# A minibinder on the helical face of survivin

The binder covers a helical surface of survivin from Digenea, where leucines, phenylalanines and methionines form a nonpolar strip edged with charged residues. All structures here are computed, and every verdict on binding comes from a prediction about the interface, not a measurement.

Target sequence: MSPPDGSSDETATFMRDLSSYQVRLRTFANWPFTGKSRCTSERMAASGLFHPSNAMEDVAQCFVCFKELEGWEPDDDPHSEHRRHSPKCPFLTAKPFEEMTAREGLEMDLVRFMNFLNWHKQQVANTVQEAARDKLLALRDQLSSHFSKRTRTKRVNRTNQSEAMSECSTYTTRSLRSTRSKR

Starting binder, 66 residues: FDLEALKREALKRIKWRLKRDSDDPEKQKEFKDKVKDELTAIANAEDIDSLHDALQKEEDKIQNDN

Co-folded model of the target and the binder:
């Protein structure tokens, strides 16, 4: 049985369910940092973060600003790291949702939806850029082999350096330390 | 990604919060009337940019009211 064309259900469920602390906590079921760490699953979820995919070892993402953070270390404080990398995120200064007025809750929801749209646009753009880059590199290799009778151009050596750094430049979300330091 | 599902969820949340703003029906009606055009824009949005613009206009209106 194929899933329903149920990207609609997944999108709505994603936006609705992740506002629940318990739902965010469950996304960390396989999270590698346990009770001796500062970045435990409980503290991550309390700071508005969820673990978007078990295939992404230590990526956490905020359900309000959608900032993606990776490169977690046991002594990292989730709230502090979230604030450092996304200081304007309204979750960091918000009242508990049950204490919000309807107006405050609506403002939060509108910001969440706009941030989700911007994040999704960036994911699509990143995918397109990666595909275009791959096609350009393949074309360049084909052209080099057609015109080169002896040796390839020196630009092959440039690829080694670019490959080491290309992910940082196209990713909109910074990891905790690796994006800022590992460029 | 399902734009229509997101539009339905946004509208549902906006309408739900309108009902929770006050037990006073006059305040609920007043707020609904103020955002009617924005709710229509959200419902009619056909792409991500249109939806984002509609959400932004709603946010601007709410901030300008208070």
């Amino acid at each position: 049985m194929s899933p329903p064309d149920g990207s609609s259900d997944e999108t709505a469920t994603f936006m609705r369910d992740l506002s629940s602390y318990q739902v965010r906590l469950r996304t960390f079921a396989n999270w590698p940092f346990t009770g001796k760490s500062r970045c435990t699953s409980e503290r991550m979820a309390a700071s508005g973060l969820f673990h978007p995919s078990n295939a992404m070892e230590d990526v956490a993402q905020c359900f309000v600003c959608f900032k993606e953070l990776e490169g977690w270390e046991p002594d990292d404080d989730p709230h502090s790291e979230h604030r450092r990398h996304s200081p304007k995120c309204p979750f960091l200064t918000a009242k508990p949702f049950e204490e919000m007025t309807a107006r405050e809750g609506l403002e939060m929801d509108l910001v969440r939806f706009m941030n989700f749209l911007n994040w999704h646009k960036q994911q699509v753009a990143n995918t397109v850029q990666e595909a275009a880059r791959d096609k350009l590199l393949a074309l360049r290799d084909q052209l080099s082999s057609h015109f080169s009778k002896r040796t390839r151009t020196k630009r092959v050596n440039r690829t080694n350096q670019s490959e080491a750094m290309s992910e940082c430049s196209t990713y909109t979300t910074r990891s905790l330390r690796s994006t800022r330091s590992k460029r | 990604f399902d734009l229509e599902a997101l539009k339905r969820e946004a509208l549902k949340r906006i309408k739900w919060r309108l009902k929770r703003d006050s037990d006073d029906p006059e305040k609920q009606k007043e707020f609904k009337d103020k955002v009617k055009d924005e709710l229509t824009a959200i419902a009619n949005a056909e792409d991500i940019d249109s939806l984002h613009d509609a959400l932004q206009k709603e946010e601007d209106k709410i901030q300008n009211d208070n």

Each step ranks a variant with one replacement against the best design so far.

## The N-terminus and helices 1 and 3

Q: Binder Ala5 only grazes target Ala12. What does threonine in place of Ala5 do?

A: It is predicted to impair binding greatly, and the model finds no reliable placement for the binder. So slight a contact does not explain this, though threonine's branched side chain may unsettle helix 1.

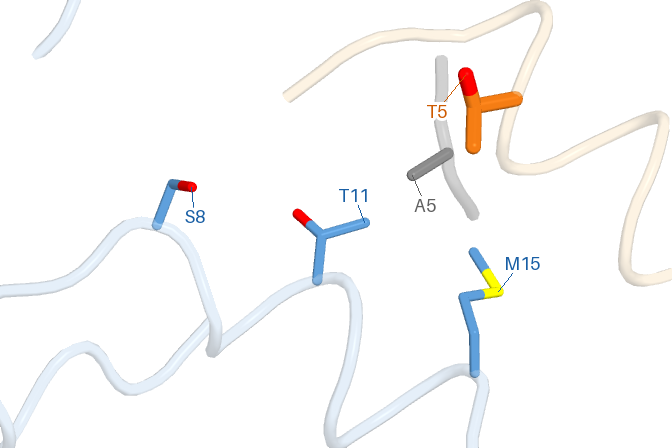
Threonine in place of Ala5 near target Ser8, Thr11 and Met15, with the old side chain gray, the new one orange and target residues blue. Only one of the repeated predictions is pictured each time, with dashes for its possible hydrogen bonds; the discussion ignores those that don't recur across predictions.

Q: Binder Arg13 forms a salt bridge with target Asp109, lies against target Phe113 and sits near the like charge of target Arg112. How does aspartate in its place fare?

A: It ranks far lower, with no dependable bound structure. A short acidic side chain probably gives up the salt bridge and repels target Asp109.

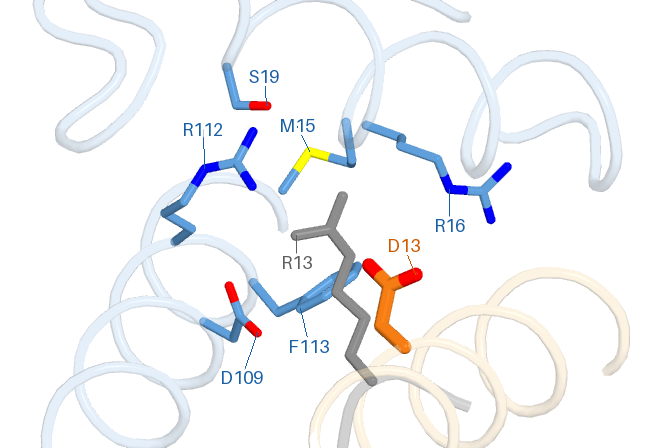
Aspartate in place of Arg13, with target Asp109, Arg112 and Phe113.

Q: On helix 3, binder Leu55 rests against target Phe113 and Met114. What about arginine in place of Leu55?

A: The variant is much less likely to bind, by the model, and its position is uncertain. Burying a charge among nonpolar residues is the likely cost.

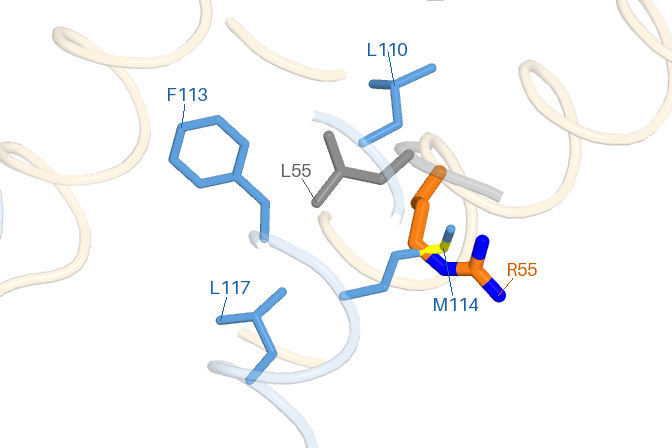
Arginine in place of Leu55, overlaid on the earlier pose beside target Phe113 and Met114.

Q: Binder Phe1, in the opening loop, touches target Phe116, Leu117 and His120. What follows from methionine in place of Phe1?

A: Predicted binding diminishes sharply, and no convincing complex emerges. A flexible chain may substitute poorly for a flat ring at this aromatic patch.

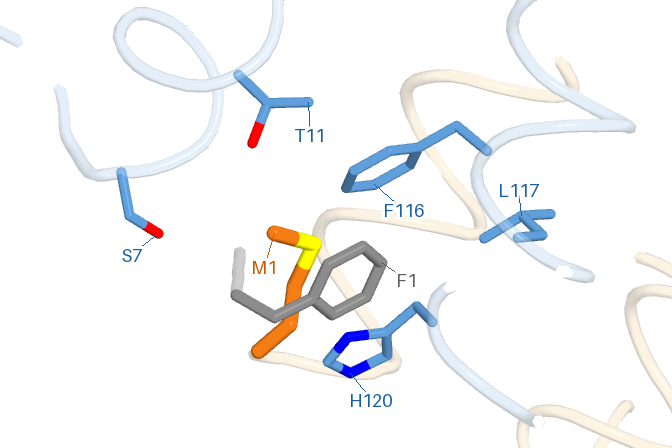
Methionine in place of Phe1, with target Phe116, Leu117 and His120.

Q: Binder Leu51, on helix 3, contacts target Leu117. How does methionine in place of Leu51 compare?

A: It comes out ahead in the prediction and is carried forward. Met51 meets the same leucine, while binder Arg17 loses a hydrogen bond to the backbone of target Gly105. The contacts do not explain the gain, although methionine may fit more comfortably.

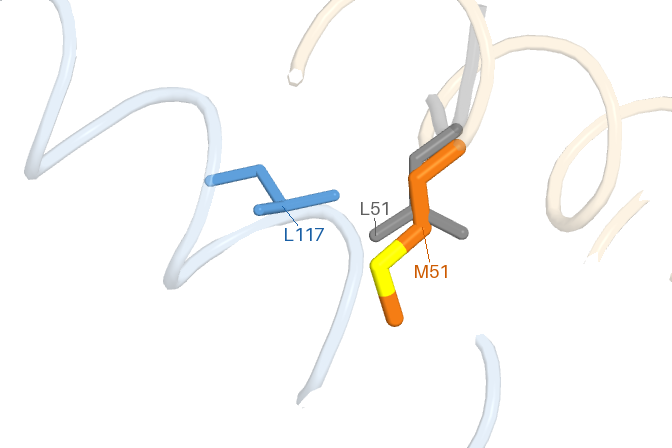
Methionine in place of Leu51, beside target Leu117.

## The ends and middle of the strip

Q: Binder Ile62 touches target Arg103, Leu106 and Glu107, with a backbone hydrogen bond to that arginine. What does phenylalanine in place of Ile62 do?

A: It ranks lower. Those contacts all persist and binder Arg17 regains its hydrogen bond, so the cause is unclear. The ring may be too bulky for this end of helix 3.

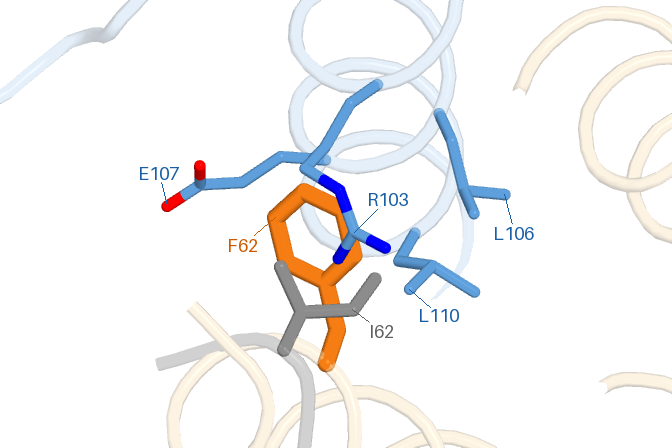
Phenylalanine in place of Ile62, with target Arg103, Leu106 and Glu107.

Q: In the best design so far, binder Phe1 meets target Thr11, Phe116 and His120. How does isoleucine in its place fare?

A: The replacement is predicted to impair binding. Ile1 keeps target Phe116 and His120 but loses Thr11, and the salt bridge from binder Glu9 to target Arg16 disappears. The smaller side chain probably covers the patch less fully.

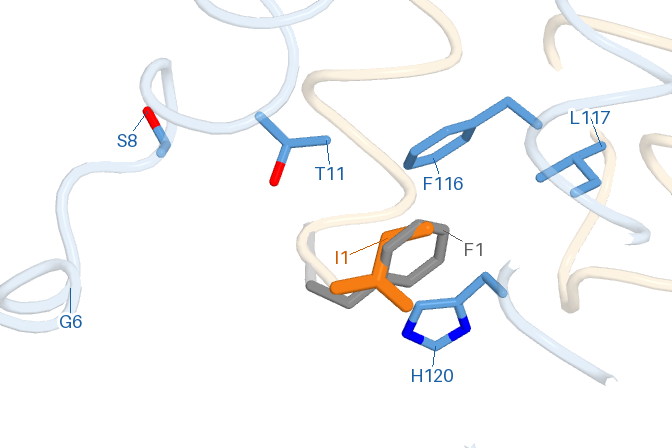
Isoleucine in place of Phe1, with target Thr11, Phe116 and His120.

Q: Binder Leu55 still lies against target Phe113 and Met114. What happens with glutamine in place of Leu55?

A: It comes out far behind in the prediction, without a trustworthy bound arrangement. Even an uncharged polar group seems ill suited to the middle of the strip.

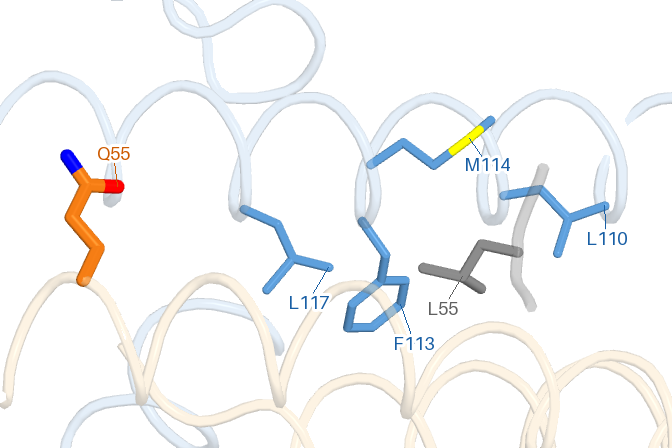
Glutamine in place of Leu55, overlaid on the earlier pose beside target Phe113 and Met114.

Q: With Met51 in the binder, Phe1 contacts target Thr11, Phe116 and His120. How does methionine in place of Phe1 fare in this setting?

A: It ranks far lower, and the model again cannot place the binder with confidence. Nonpolar character alone appears insufficient here.

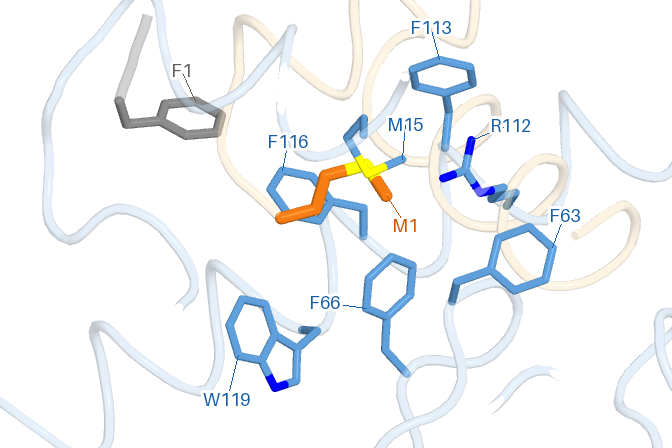
Methionine in place of Phe1, overlaid on the earlier pose, with target Phe113, Phe116 and Trp119.

Q: What about glutamine in place of Phe1, the binder's ring against target Thr11, Phe116 and His120?

A: Binding is predicted to diminish greatly, and the bound geometry is unresolved. Glutamine lacks both the ring and the nonpolar surface that this patch seems to favor.

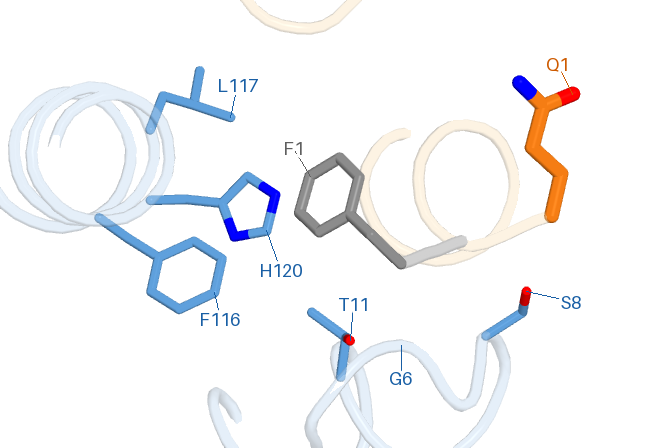
Glutamine in place of Phe1, overlaid on the earlier pose near target Thr11, Phe116 and His120.

## Along helix 3

Q: Binder Glu59 touches target Met114. What does reversing the charge, with lysine in place of Glu59, do?

A: It is predicted to boost binding greatly and is kept alongside Met51. Lys59 reaches target Leu110, Val111 and Met114, although binder Glu9 loses its salt bridge and binder Ile48 leaves target Lys121. Lysine's long hydrocarbon stem probably covers the strip better, and its charge may suit nearby target Glu107.

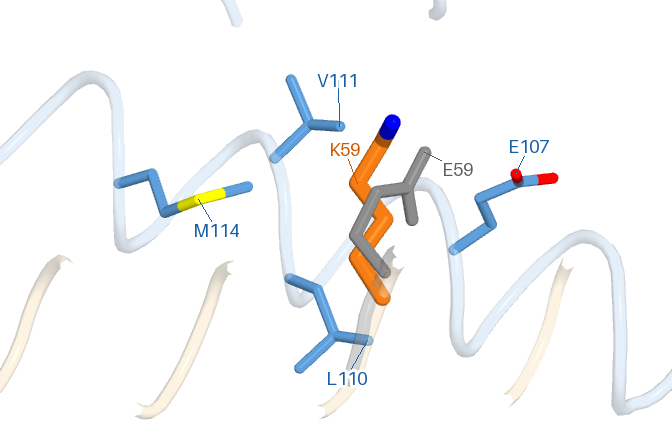
Lysine in place of Glu59, with target Glu107, Leu110, Val111 and Met114.

Q: Binder Leu55 retains its contacts with target Phe113 and Met114. How does phenylalanine in place of Leu55 compare?

A: By the model, it is much less likely to bind. The ring keeps both contacts and adds target Leu117, and binder Ile48 regains target Lys121, but binder Arg13 now sits near the like charge of target Arg112. The extra bulk may shift the helices from their preferred fit.

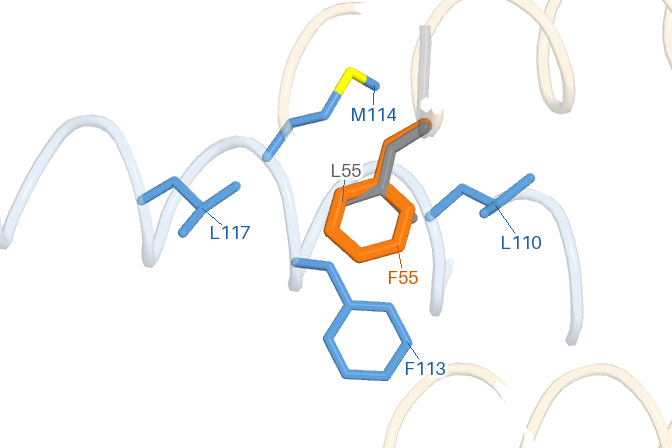
Phenylalanine in place of Leu55, with target Phe113, Met114 and Leu117.

Q: Binder Glu58 lies against target Leu110. What comes of isoleucine in place of Glu58?

A: This variant ranks higher and becomes the best design so far. Ile58 touches the same leucine, which binder Lys59 relinquishes, and binder Ile48 returns to target Lys121. A hydrocarbon side chain is probably a better neighbor for leucine than an acid is.

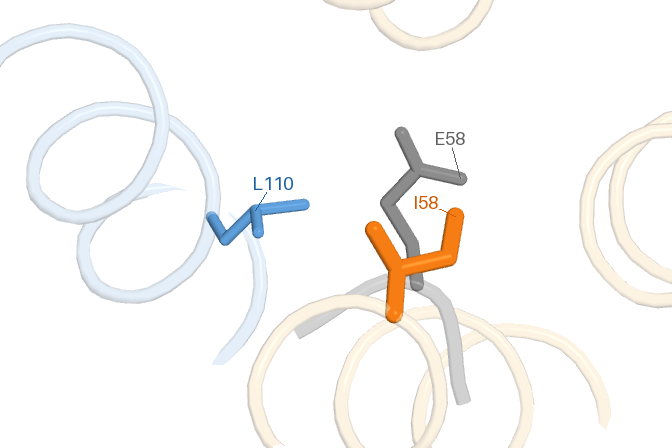
Isoleucine in place of Glu58, beside target Leu110.

Q: Binder His52 contacts target Met114 and hydrogen-bonds to target Asn118. What does tryptophan in place of His52 do?

A: Predicted binding is about the same, so histidine stays. Trp52 touches target Met114, Leu117 and Asn118 and hydrogen-bonds to the Met114 backbone. These gains may be offset by losing the original hydrogen bond and binder Lys59's contact with that methionine.

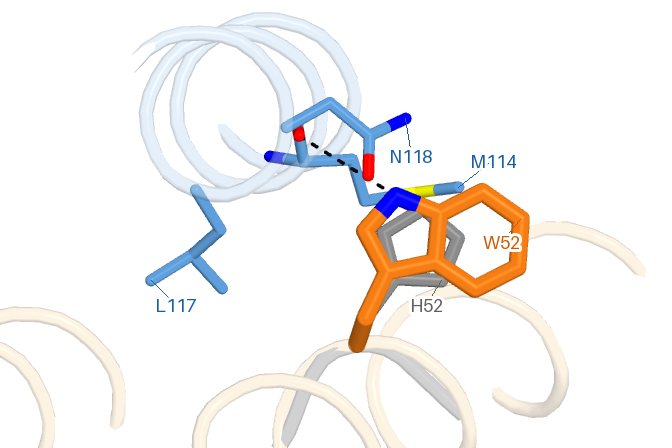
Tryptophan in place of His52, with target Met114, Leu117 and Asn118.

## Helix 1 and the rim

Q: On helix 1, binder Ile14 sits against target Leu106 and Leu110. How does glutamate in place of Ile14 fare?

A: It falls far behind in the prediction. Glu14 only brushes target Leu110. Binder Lys59 regains that leucine, but binder Arg17, Ile58 and Ile62 lose contact with target Gly105, Leu110 and Leu106, respectively. A charge facing the leucines probably loosens this whole region.

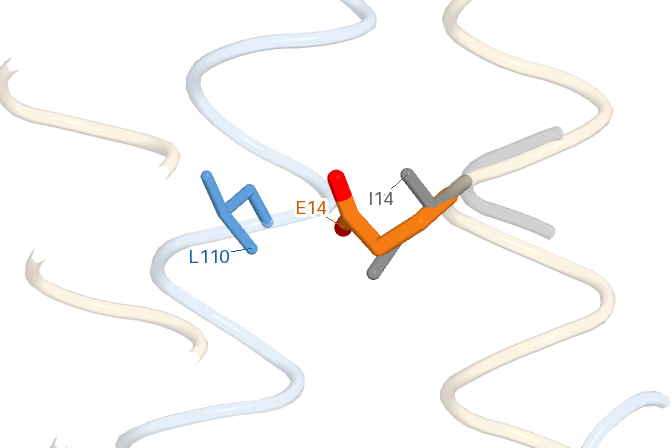
Glutamate in place of Ile14 near target Leu110, with the old binder overlaid on the new pose.

Q: Binder Gln63, late in helix 3, hydrogen-bonds to target Glu107. What happens with serine in place of Gln63?

A: The two designs rank about level, and glutamine is retained. Serine scarcely reaches the glutamate, suggesting that this hydrogen bond contributes little.

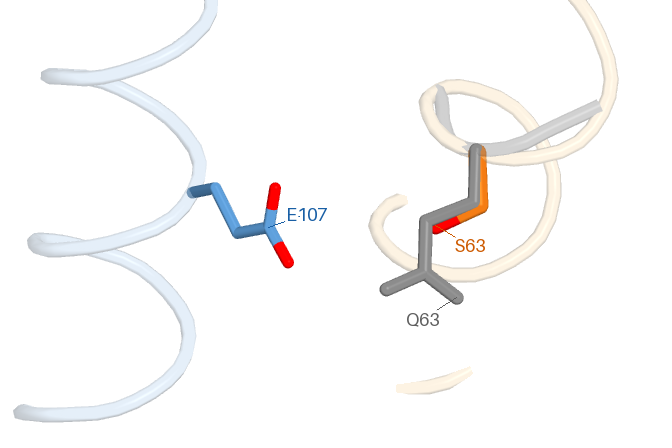
Serine in place of Gln63, beside target Glu107.

Q: Binder Asp2, in the opening loop, touches target Thr11 and makes a backbone hydrogen bond to it. What does isoleucine in place of Asp2 do?

A: It is predicted to diminish binding. Ile2 takes over target Phe116 and His120 from binder Phe1, and binder Leu6 loses target Thr11. New contacts from binder Ala5, Glu9 and Arg13 apparently cannot make up for the displaced ring and the lost hydrogen bond.

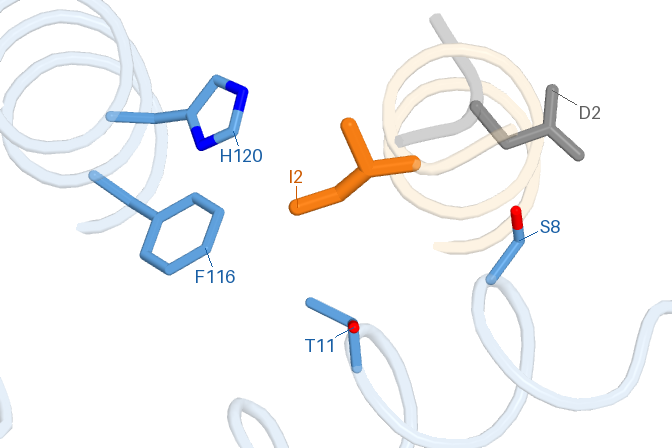
Isoleucine in place of Asp2, with target Thr11, Phe116 and His120.

## The whole interface

The best design overall carries methionine in place of Leu51, isoleucine in place of Glu58 and lysine in place of Glu59. It ranks far higher than the start.

Its sequence: FDLEALKREALKRIKWRLKRDSDDPEKQKEFKDKVKDELTAIANAEDIDSMHDALQKIKDKIQNDN

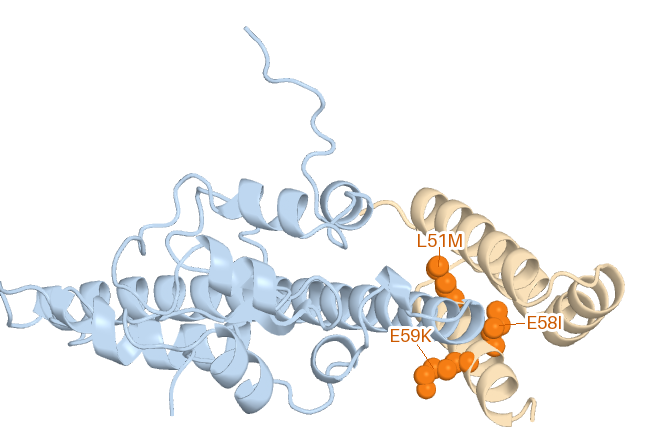
The final complex, with the target pale blue, the binder pale orange, and binder Met51, Ile58 and Lys59 as orange spheres.

The predictions favor closely fitted nonpolar side chains along target Leu106, Leu110, Phe113, Met114 and Leu117. In the binder, that means isoleucine at 14, 58 and 62, methionine at 51 and leucine at 55. At the edges, they favor binder Phe1 against target Phe116 and His120, binder Arg13 paired with target Asp109, and lysine over glutamate at binder position 59. Binder positions 52 and 63 each tolerate the one alternative tried.

In the binder, the predictions disfavor polar or charged groups at 55, an acid at 13 or 14, a bulky ring at 55 or 62, threonine at 5, and replacements that remove or displace the ring of Phe1.